# Designing a minibinder against a DUF3168 protein from Methylopila

The target was a DUF3168 domain-containing protein from an unclassified Methylopila, and the sequence used may represent just one domain of it.

Target sequence: MSAELALQRHVVAALRSAPGVTSLVPATNIADEHGRPERFPAIRLGESASFPADLDESFHDLVSFDVVVWSASAGTGEAKTIAAAIRAALPVGIWRVPGLRHCRAKIAGQHVTRDAAKDTVRAVVAFDVVAQS

The site lay mainly across the target's beta strands, where hydrophobic and charged side chains sit close together, and took in a neighboring loop and some helical surface. The binder was a 91-residue minibinder.

Starting sequence: FDYIERAVRYLRSSGSRRLEEYAEELEGMRKFFRSRAIFFSPADQAEVQAAGRAVYEGARASVPELEAALKPLRELSLRLAFQDTDYEYDQ

The starting design met the target chiefly through helices 2 and 4. Each trial mutated the current lead, meaning the best design up to that point, and was judged against it. All structures and outcomes here are computational predictions, untested by experiment.

## Trial 1: positions 35, 74, 75 and 90

The binder received S to A at position 35 in helix 2, R to Q at position 74 and E to D at position 75 in helix 4, and D to K at position 90 in its strand. S35 had grazed target S64, and the others had made no lasting contact.

When these mutations were introduced, the predicted complex was far weaker, and they were discarded. No reliable pose emerged, and the sparse original contacts did not explain so large a loss.

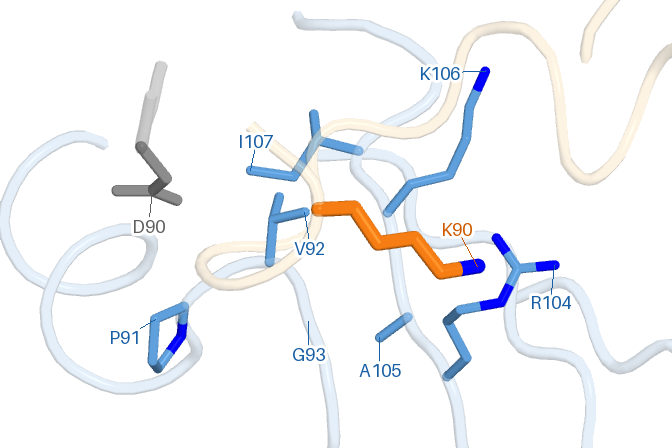
D to K at position 90 is overlaid on the earlier pose near target R104, K106 and I107, with the old side chain gray, the new one orange and target residues blue. Each close-up shows one of several predicted models, with close polar atoms joined by dashes; the text goes by what most predictions agree on, which may be fewer bonds.

## Trial 2: positions 8, 10, 38 and 83

This trial combined V to I at position 8 and Y to R at position 10 in helix 1, I to P at position 38 in helix 2, and Q to R at position 83 in a loop. Neither helix 1 residue had engaged the target, but I38 had rested against target H111 and the Q83 backbone had hydrogen-bonded to target K106.

With these in place, predicted binding was weaker than for the current lead, which was retained. Both contacts vanished, although binder T85 now met target K106. Proline may have disturbed helix 2, but its effect was not isolated.

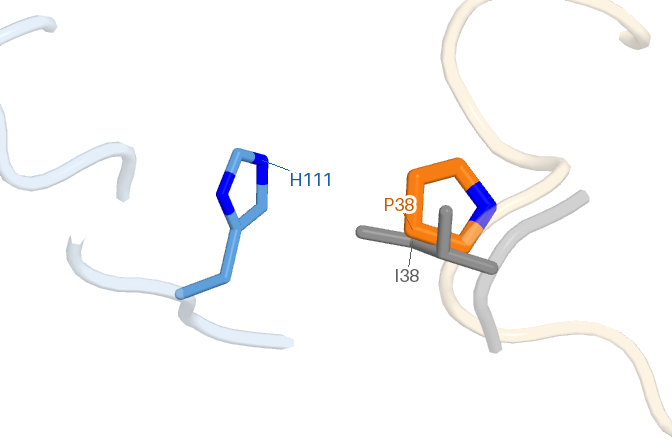
I to P at position 38 is shown beside target H111.

## Trial 3: position 82

The mutation was F to M at position 82, at the end of helix 4, where the ring had lain against target L62, K106 and V130.

Its effect on predicted binding was an improvement, and the variant became the current lead. M82 only brushed target K106, and binder R36 lost touch with target A108. Farther along, however, binder D86 gained a salt bridge to target R87 and contact with target I107, while binder Y87 formed a backbone hydrogen bond with target Q110. A flexible side chain may have let the binder's tail settle better than the rigid ring had allowed.

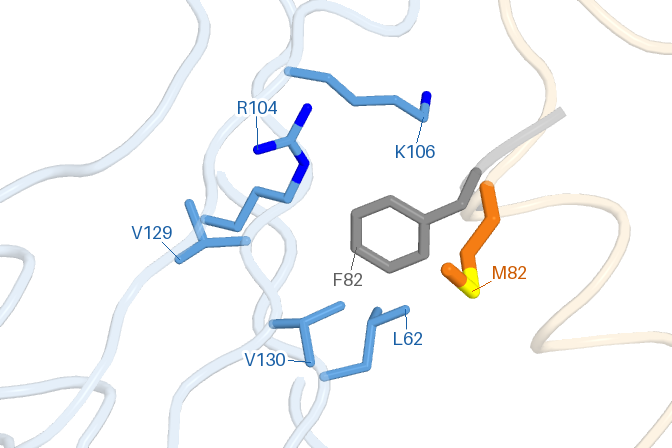
F to M at position 82 is shown with target L62, K106 and V130.

## Trial 4: position 36

Next came R to T at position 36 in helix 2. The arginine had formed salt bridges with target D66 and D128, hydrogen-bonded to the backbone of target F65 and F127, and lain against target A126 and D128.

The modelled interaction suffered greatly, so R36 stayed. The variant could not be placed with confidence. Threonine is short and uncharged, and presumably could neither reach those backbone groups nor complement the aspartates.

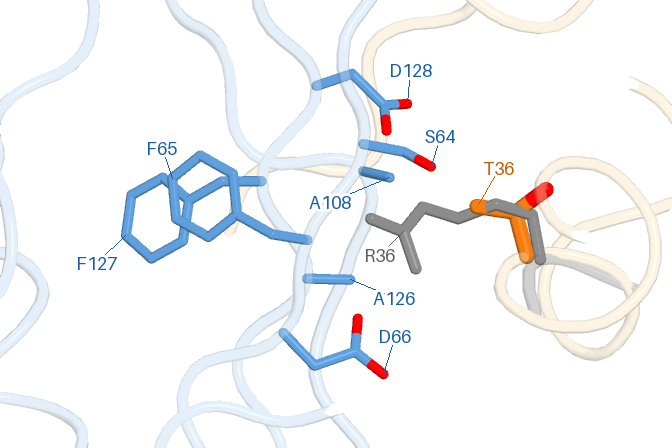
R to T at position 36 is overlaid on the earlier pose among target F65, D66, F127 and D128.

## Trial 5: position 83

Q to R at position 83 was now tested alone. This loop glutamine had hydrogen-bonded to target K106 through its backbone.

The predicted complex stayed about as strong as before, and the mutation was not adopted. R83 only skimmed target K106, and binder A81 also lost its backbone bond to that lysine, while binder M82 gained contact with target V130. Those hydrogen bonds therefore seemed dispensable, or easily compensated.

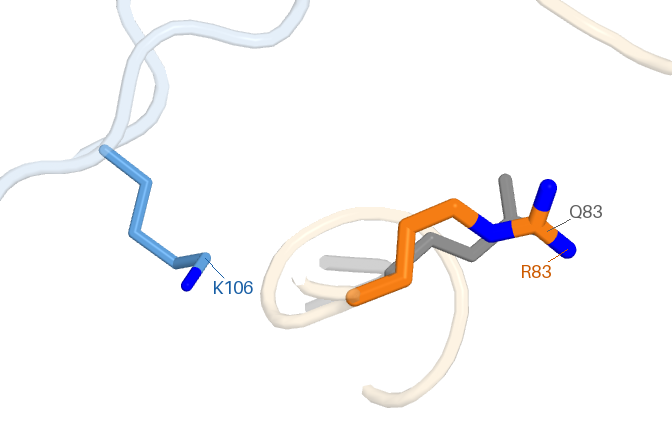
Q to R at position 83 is shown beside target K106.

## Trial 6: position 89

The binder's strand received Y to I at position 89. The tyrosine had paired its backbone with target Q110 and V112 and leaned on target H111.

Computed affinity afterward stood above that of the current lead, and I89 was carried forward. Its contacts were unchanged, so they did not explain the gain. One possibility is that isoleucine, a beta-branched residue well suited to strands, steadied the backbone pairing.

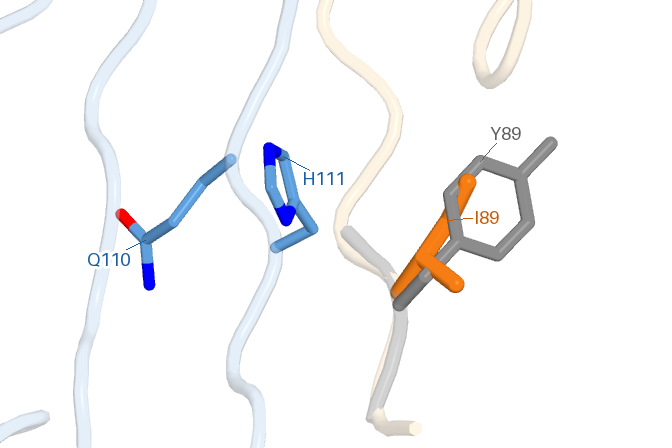
Y to I at position 89 is shown with target Q110 and H111.

## Trial 7: position 74

In helix 4, R to I at position 74 replaced an arginine that had rested on target L55.

When it was introduced, the predicted complex was essentially no different, and the current lead remained. I74 touched target A53 as well as L55, and binder A81 reached target D128. Isoleucine apparently suited this nonpolar part of the target loop without adding much alone.

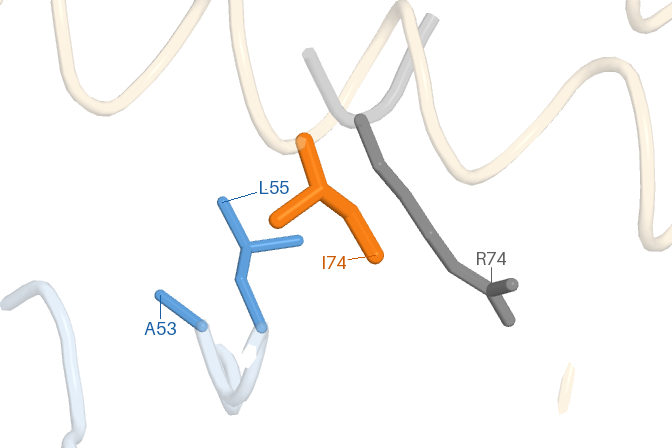
R to I at position 74 is shown with target A53 and L55.

## Trial 8: positions 25, 29, 39 and 88

Helix 2 received E to A at position 25, M to Q at position 29 and F to M at position 39, and the strand received E to S at position 88. E25 had contacted target P52, M29 target F51, and F39 target A108, G109, Q110 and A126. E88 had grazed target R87 and Q110.

With these in place, predicted binding was far weaker, and none was kept. A25 and Q29 retained their partners, but M39 lost target Q110 and S88 lost target R87. Binder D86 left target I107, while binder M82 gained target V130. Thinner hydrophobic packing may have contributed, though no single mutation could be blamed.

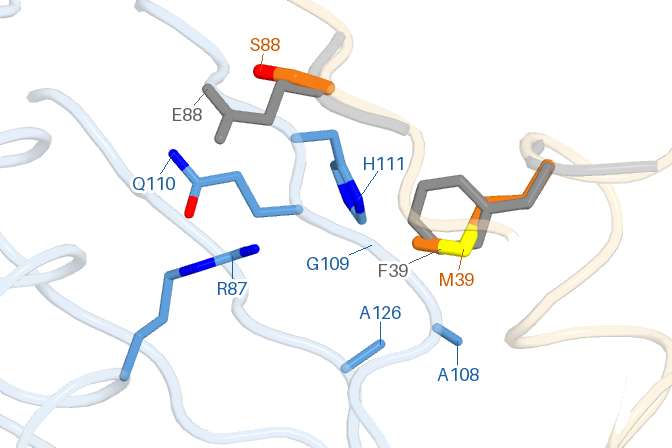
F to M at position 39 and E to S at position 88 are shown with target R87, A108, G109, Q110 and A126.

## Trial 9: positions 29, 85, 87 and 89

The mutations were M to E at position 29, T to E at position 85, Y to R at position 87 and I to F at position 89. M29 had contacted target F51, and loop residue T85 had hydrogen-bonded to the target A108 backbone. In the strand, Y87 had paired with target Q110, and I89 with target Q110 and V112 while touching H111.

The effect on predicted binding was a large reduction, and the set was dropped. No dependable pose was found. Placing a charge beside target F51 and disturbing the strand pairing were both plausible causes.

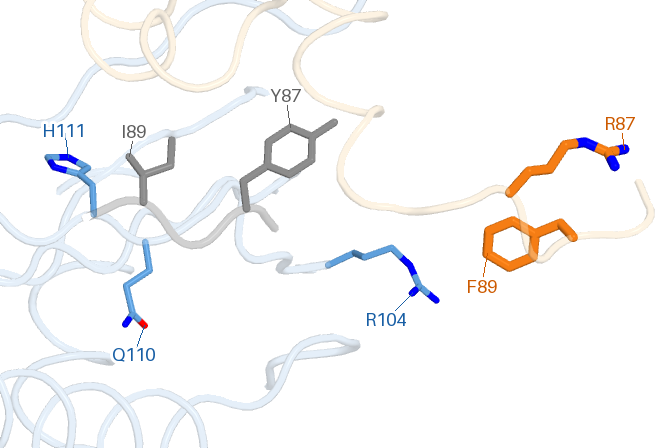
I to F at position 89 and Y to R at position 87 are overlaid on the earlier pose near target R104, Q110 and H111.

## Trial 10: position 28

G to P at position 28 altered a helix 2 glycine that had lightly touched target A49, S50 and F51.

The modelled interaction suffered, and the current lead was unchanged. P28 pressed on target F51, and binder K31 traded contact with target A49 for a hydrogen bond to the target S48 backbone. Binder A81 and M82 gained target D128 and V130, respectively. These contacts offered no clear reason for the decline.

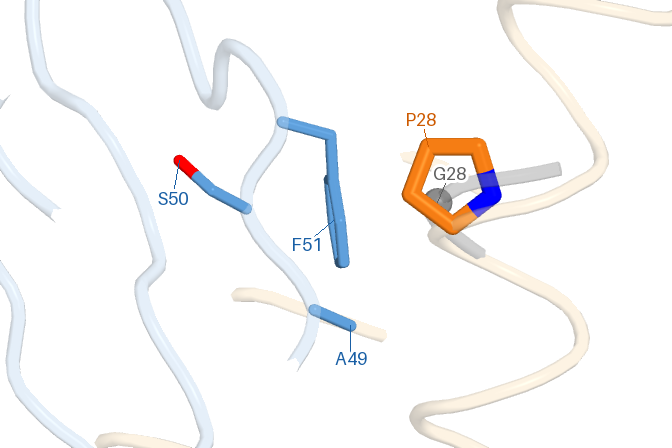
G to P at position 28 is shown with target A49, S50 and F51.

## Trial 11: position 88

The strand received E to T at position 88, where glutamate had made glancing contact with target R87 and Q110.

Owing to this mutation, the predicted complex weakened, so E88 stayed. T88 still grazed target Q110 but lost target R87, as serine had in trial 8. Even a loosely placed negative charge may have helped by attracting that arginine.

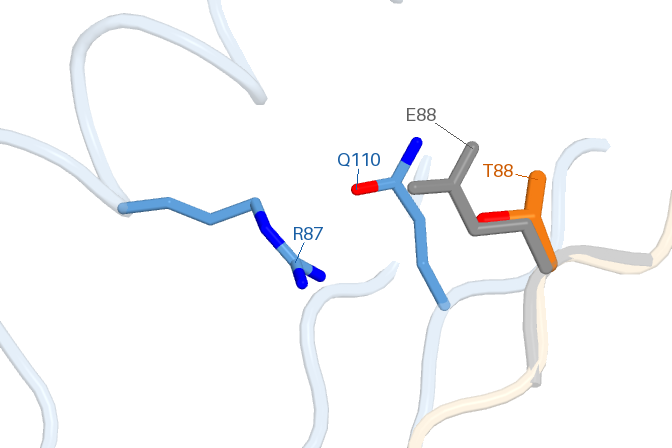
E to T at position 88 is shown with target R87 and Q110.

## Trial 12: positions 32, 38, 86 and 91

Helix 2 received F to Y at position 32 and I to K at position 38, while the loops flanking the strand received D to E at position 86 and Q to Y at position 91. F32 had contacted target F51 and L62, and I38 target H111. D86 had engaged target R87, I107 and the A108 backbone, and Q91 had hydrogen-bonded to target V112 and T113.

Computed affinity stood far below that of the current lead, and the variant was set aside. Y32 and K38 kept their partners, Y32 added target S64, and binder L78 gained target L55. However, E86 disengaged and Y91 merely brushed target V112, suggesting that a loosened tail contributed to the loss.

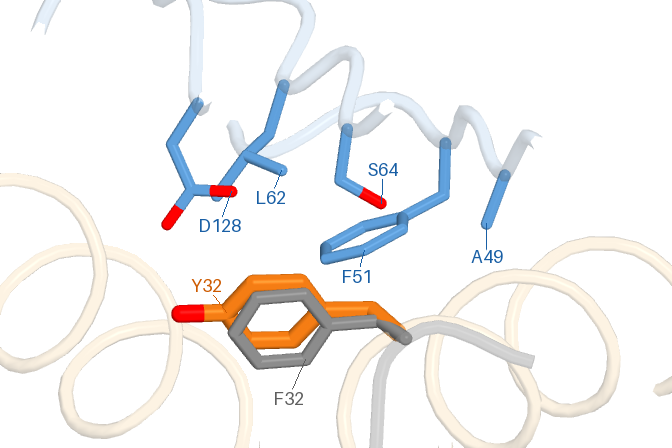
F to Y at position 32 is shown with target F51, L62 and S64.

## Trial 13: positions 25, 28, 67 and 74

This trial joined E to I at position 25 and G to P at position 28 in helix 2 with E to R at position 67 and R to I at position 74 in helix 4. E25 had contacted target P52, G28 had skimmed target A49 through F51, and R74 had rested on target L55. E67 had lacked a steady partner.

When these were introduced, the predicted complex was tighter, and the variant became the current lead. I25 kept target P52, P28 sat against target A49 through F51, and I74 covered target A53 and L55. Binder R67 and K71 formed salt bridges with target D56, while R67 and binder L70 met target L55. Binder K31 bonded to the target S48 backbone, although binder A81, Q83 and T85 lost their hydrogen bonds to the target.

Alone, P28 had hurt and I74 had been neutral. The gain therefore probably involved I25, R67 or cooperation within the set, with the charge reversal near target D56 an appealing but unisolated explanation.

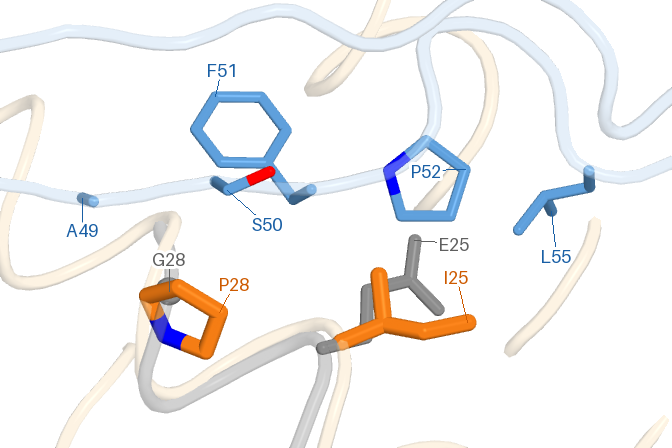
G to P at position 28 and E to I at position 25 are shown with target A49, S50, F51 and P52.

## Trial 14: position 28

P to N at position 28 replaced the proline lying against target A49, S50 and F51.

With asparagine in place, predicted binding was about the same, and P28 was retained. N28 kept those contacts and added a hydrogen bond to the target S50 backbone. That bond may only have repaid the cost of removing water from a polar side chain.

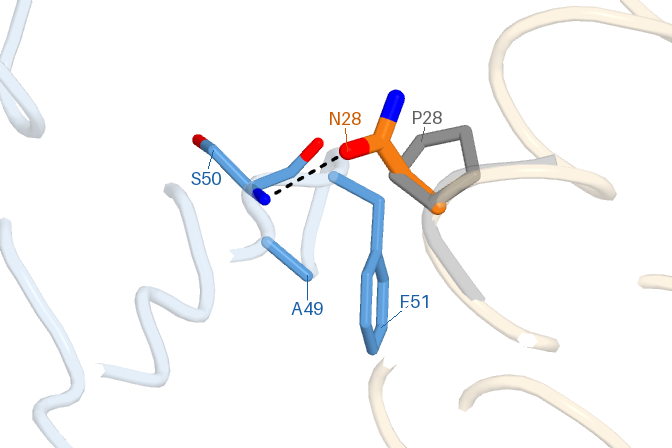
P to N at position 28 is shown with target A49, S50 and F51.

## Trial 15: position 81

A to G at position 81 removed a methyl group from helix 4, where alanine had nestled against target L62 and D128.

The effect on predicted binding was a severe reduction, so A81 stayed. No trustworthy pose remained. Glycine may have both left a packing gap and loosened the helix end leading into the tail.

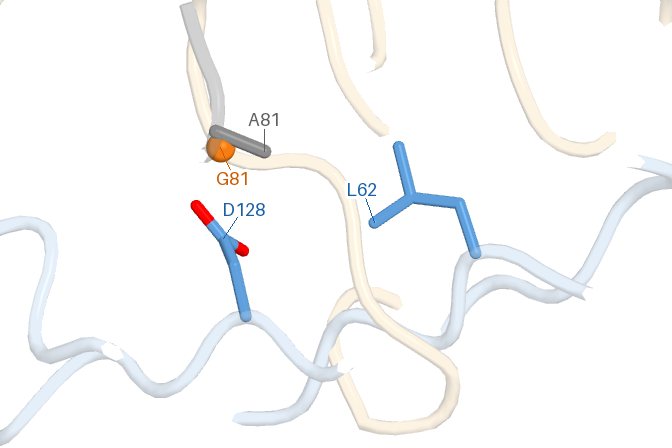
A to G at position 81 is overlaid on the earlier pose near target L62 and D128.

## Trial 16: positions 36, 39, 67 and 82

The mutations were R to Y at position 36 and F to T at position 39 in helix 2, with R to K at position 67 and M to R at position 82 in helix 4. R36 had held its network around target D66 and D128, and F39 had covered target A108 through H111 and A126. R67 had engaged target L55 and D56, and M82 target R104, K106, D128 and V130.

The modelled interaction suffered heavily, and the set was rejected. The binder had no convincing placement. Losing R36 might have sufficed, given trial 4, though removing the F39 ring and adding positive charge near target R104 and K106 could also have mattered.

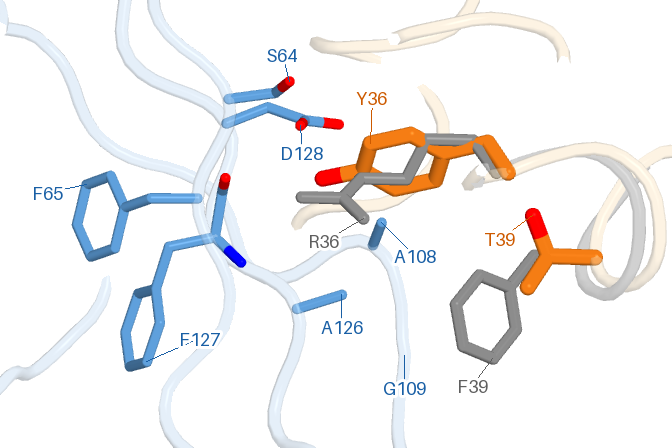
R to Y at position 36 and F to T at position 39 are overlaid on the earlier pose near target F65, A108, A126 and D128.

## What the target wants from a binder

The best design came from trial 13 and was predicted to bind far better than the start. It carried M82 and I89 from earlier trials, together with I25, P28, R67 and I74.

Final sequence: FDYIERAVRYLRSSGSRRLEEYAEILEPMRKFFRSRAIFFSPADQAEVQAAGRAVYEGARASVPELRAALKPLIELSLRLAMQDTDYEIDQ

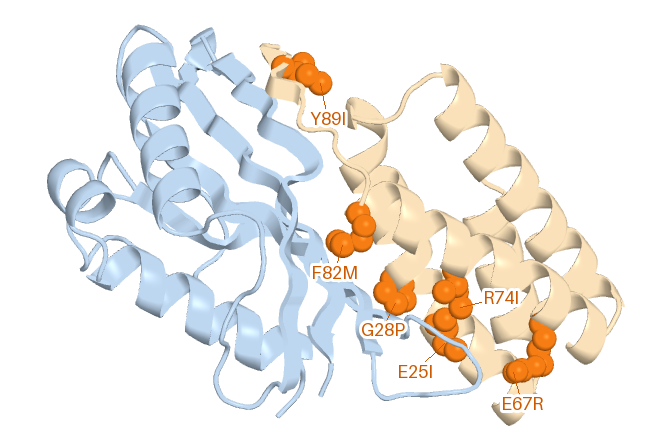
The final complex is shown with the target pale blue, the binder pale orange and side chains that differ from the start as orange spheres.

At the center of the interface, the predictions favored arginine at binder position 36, facing target D66 and D128, and alanine at position 81 against target L62. Hydrophobic binder residues surrounded them: M29 and F32 on target F51, I38 on target H111, and F39 near target A108 and A126, although none of these was tested alone. At binder position 82, flexible methionine was preferred to phenylalanine.

At the edges, the predictions favored a binder strand paired with target Q110 and V112, with isoleucine at position 89 and acidic D86 and E88 near target R87. They also favored, as a combination, nonpolar binder residues at positions 25 and 74 and positive charge at position 67 near target D56. In that setting, position 28 accepted proline or asparagine.

The predictions argued against threonine at binder positions 36 or 88, glycine at 81, and proline at 28 without its accompanying mutations. More tentatively, they disfavored thinning the hydrophobic face of helix 2 or disturbing the tail's contacts at D86 and Q91.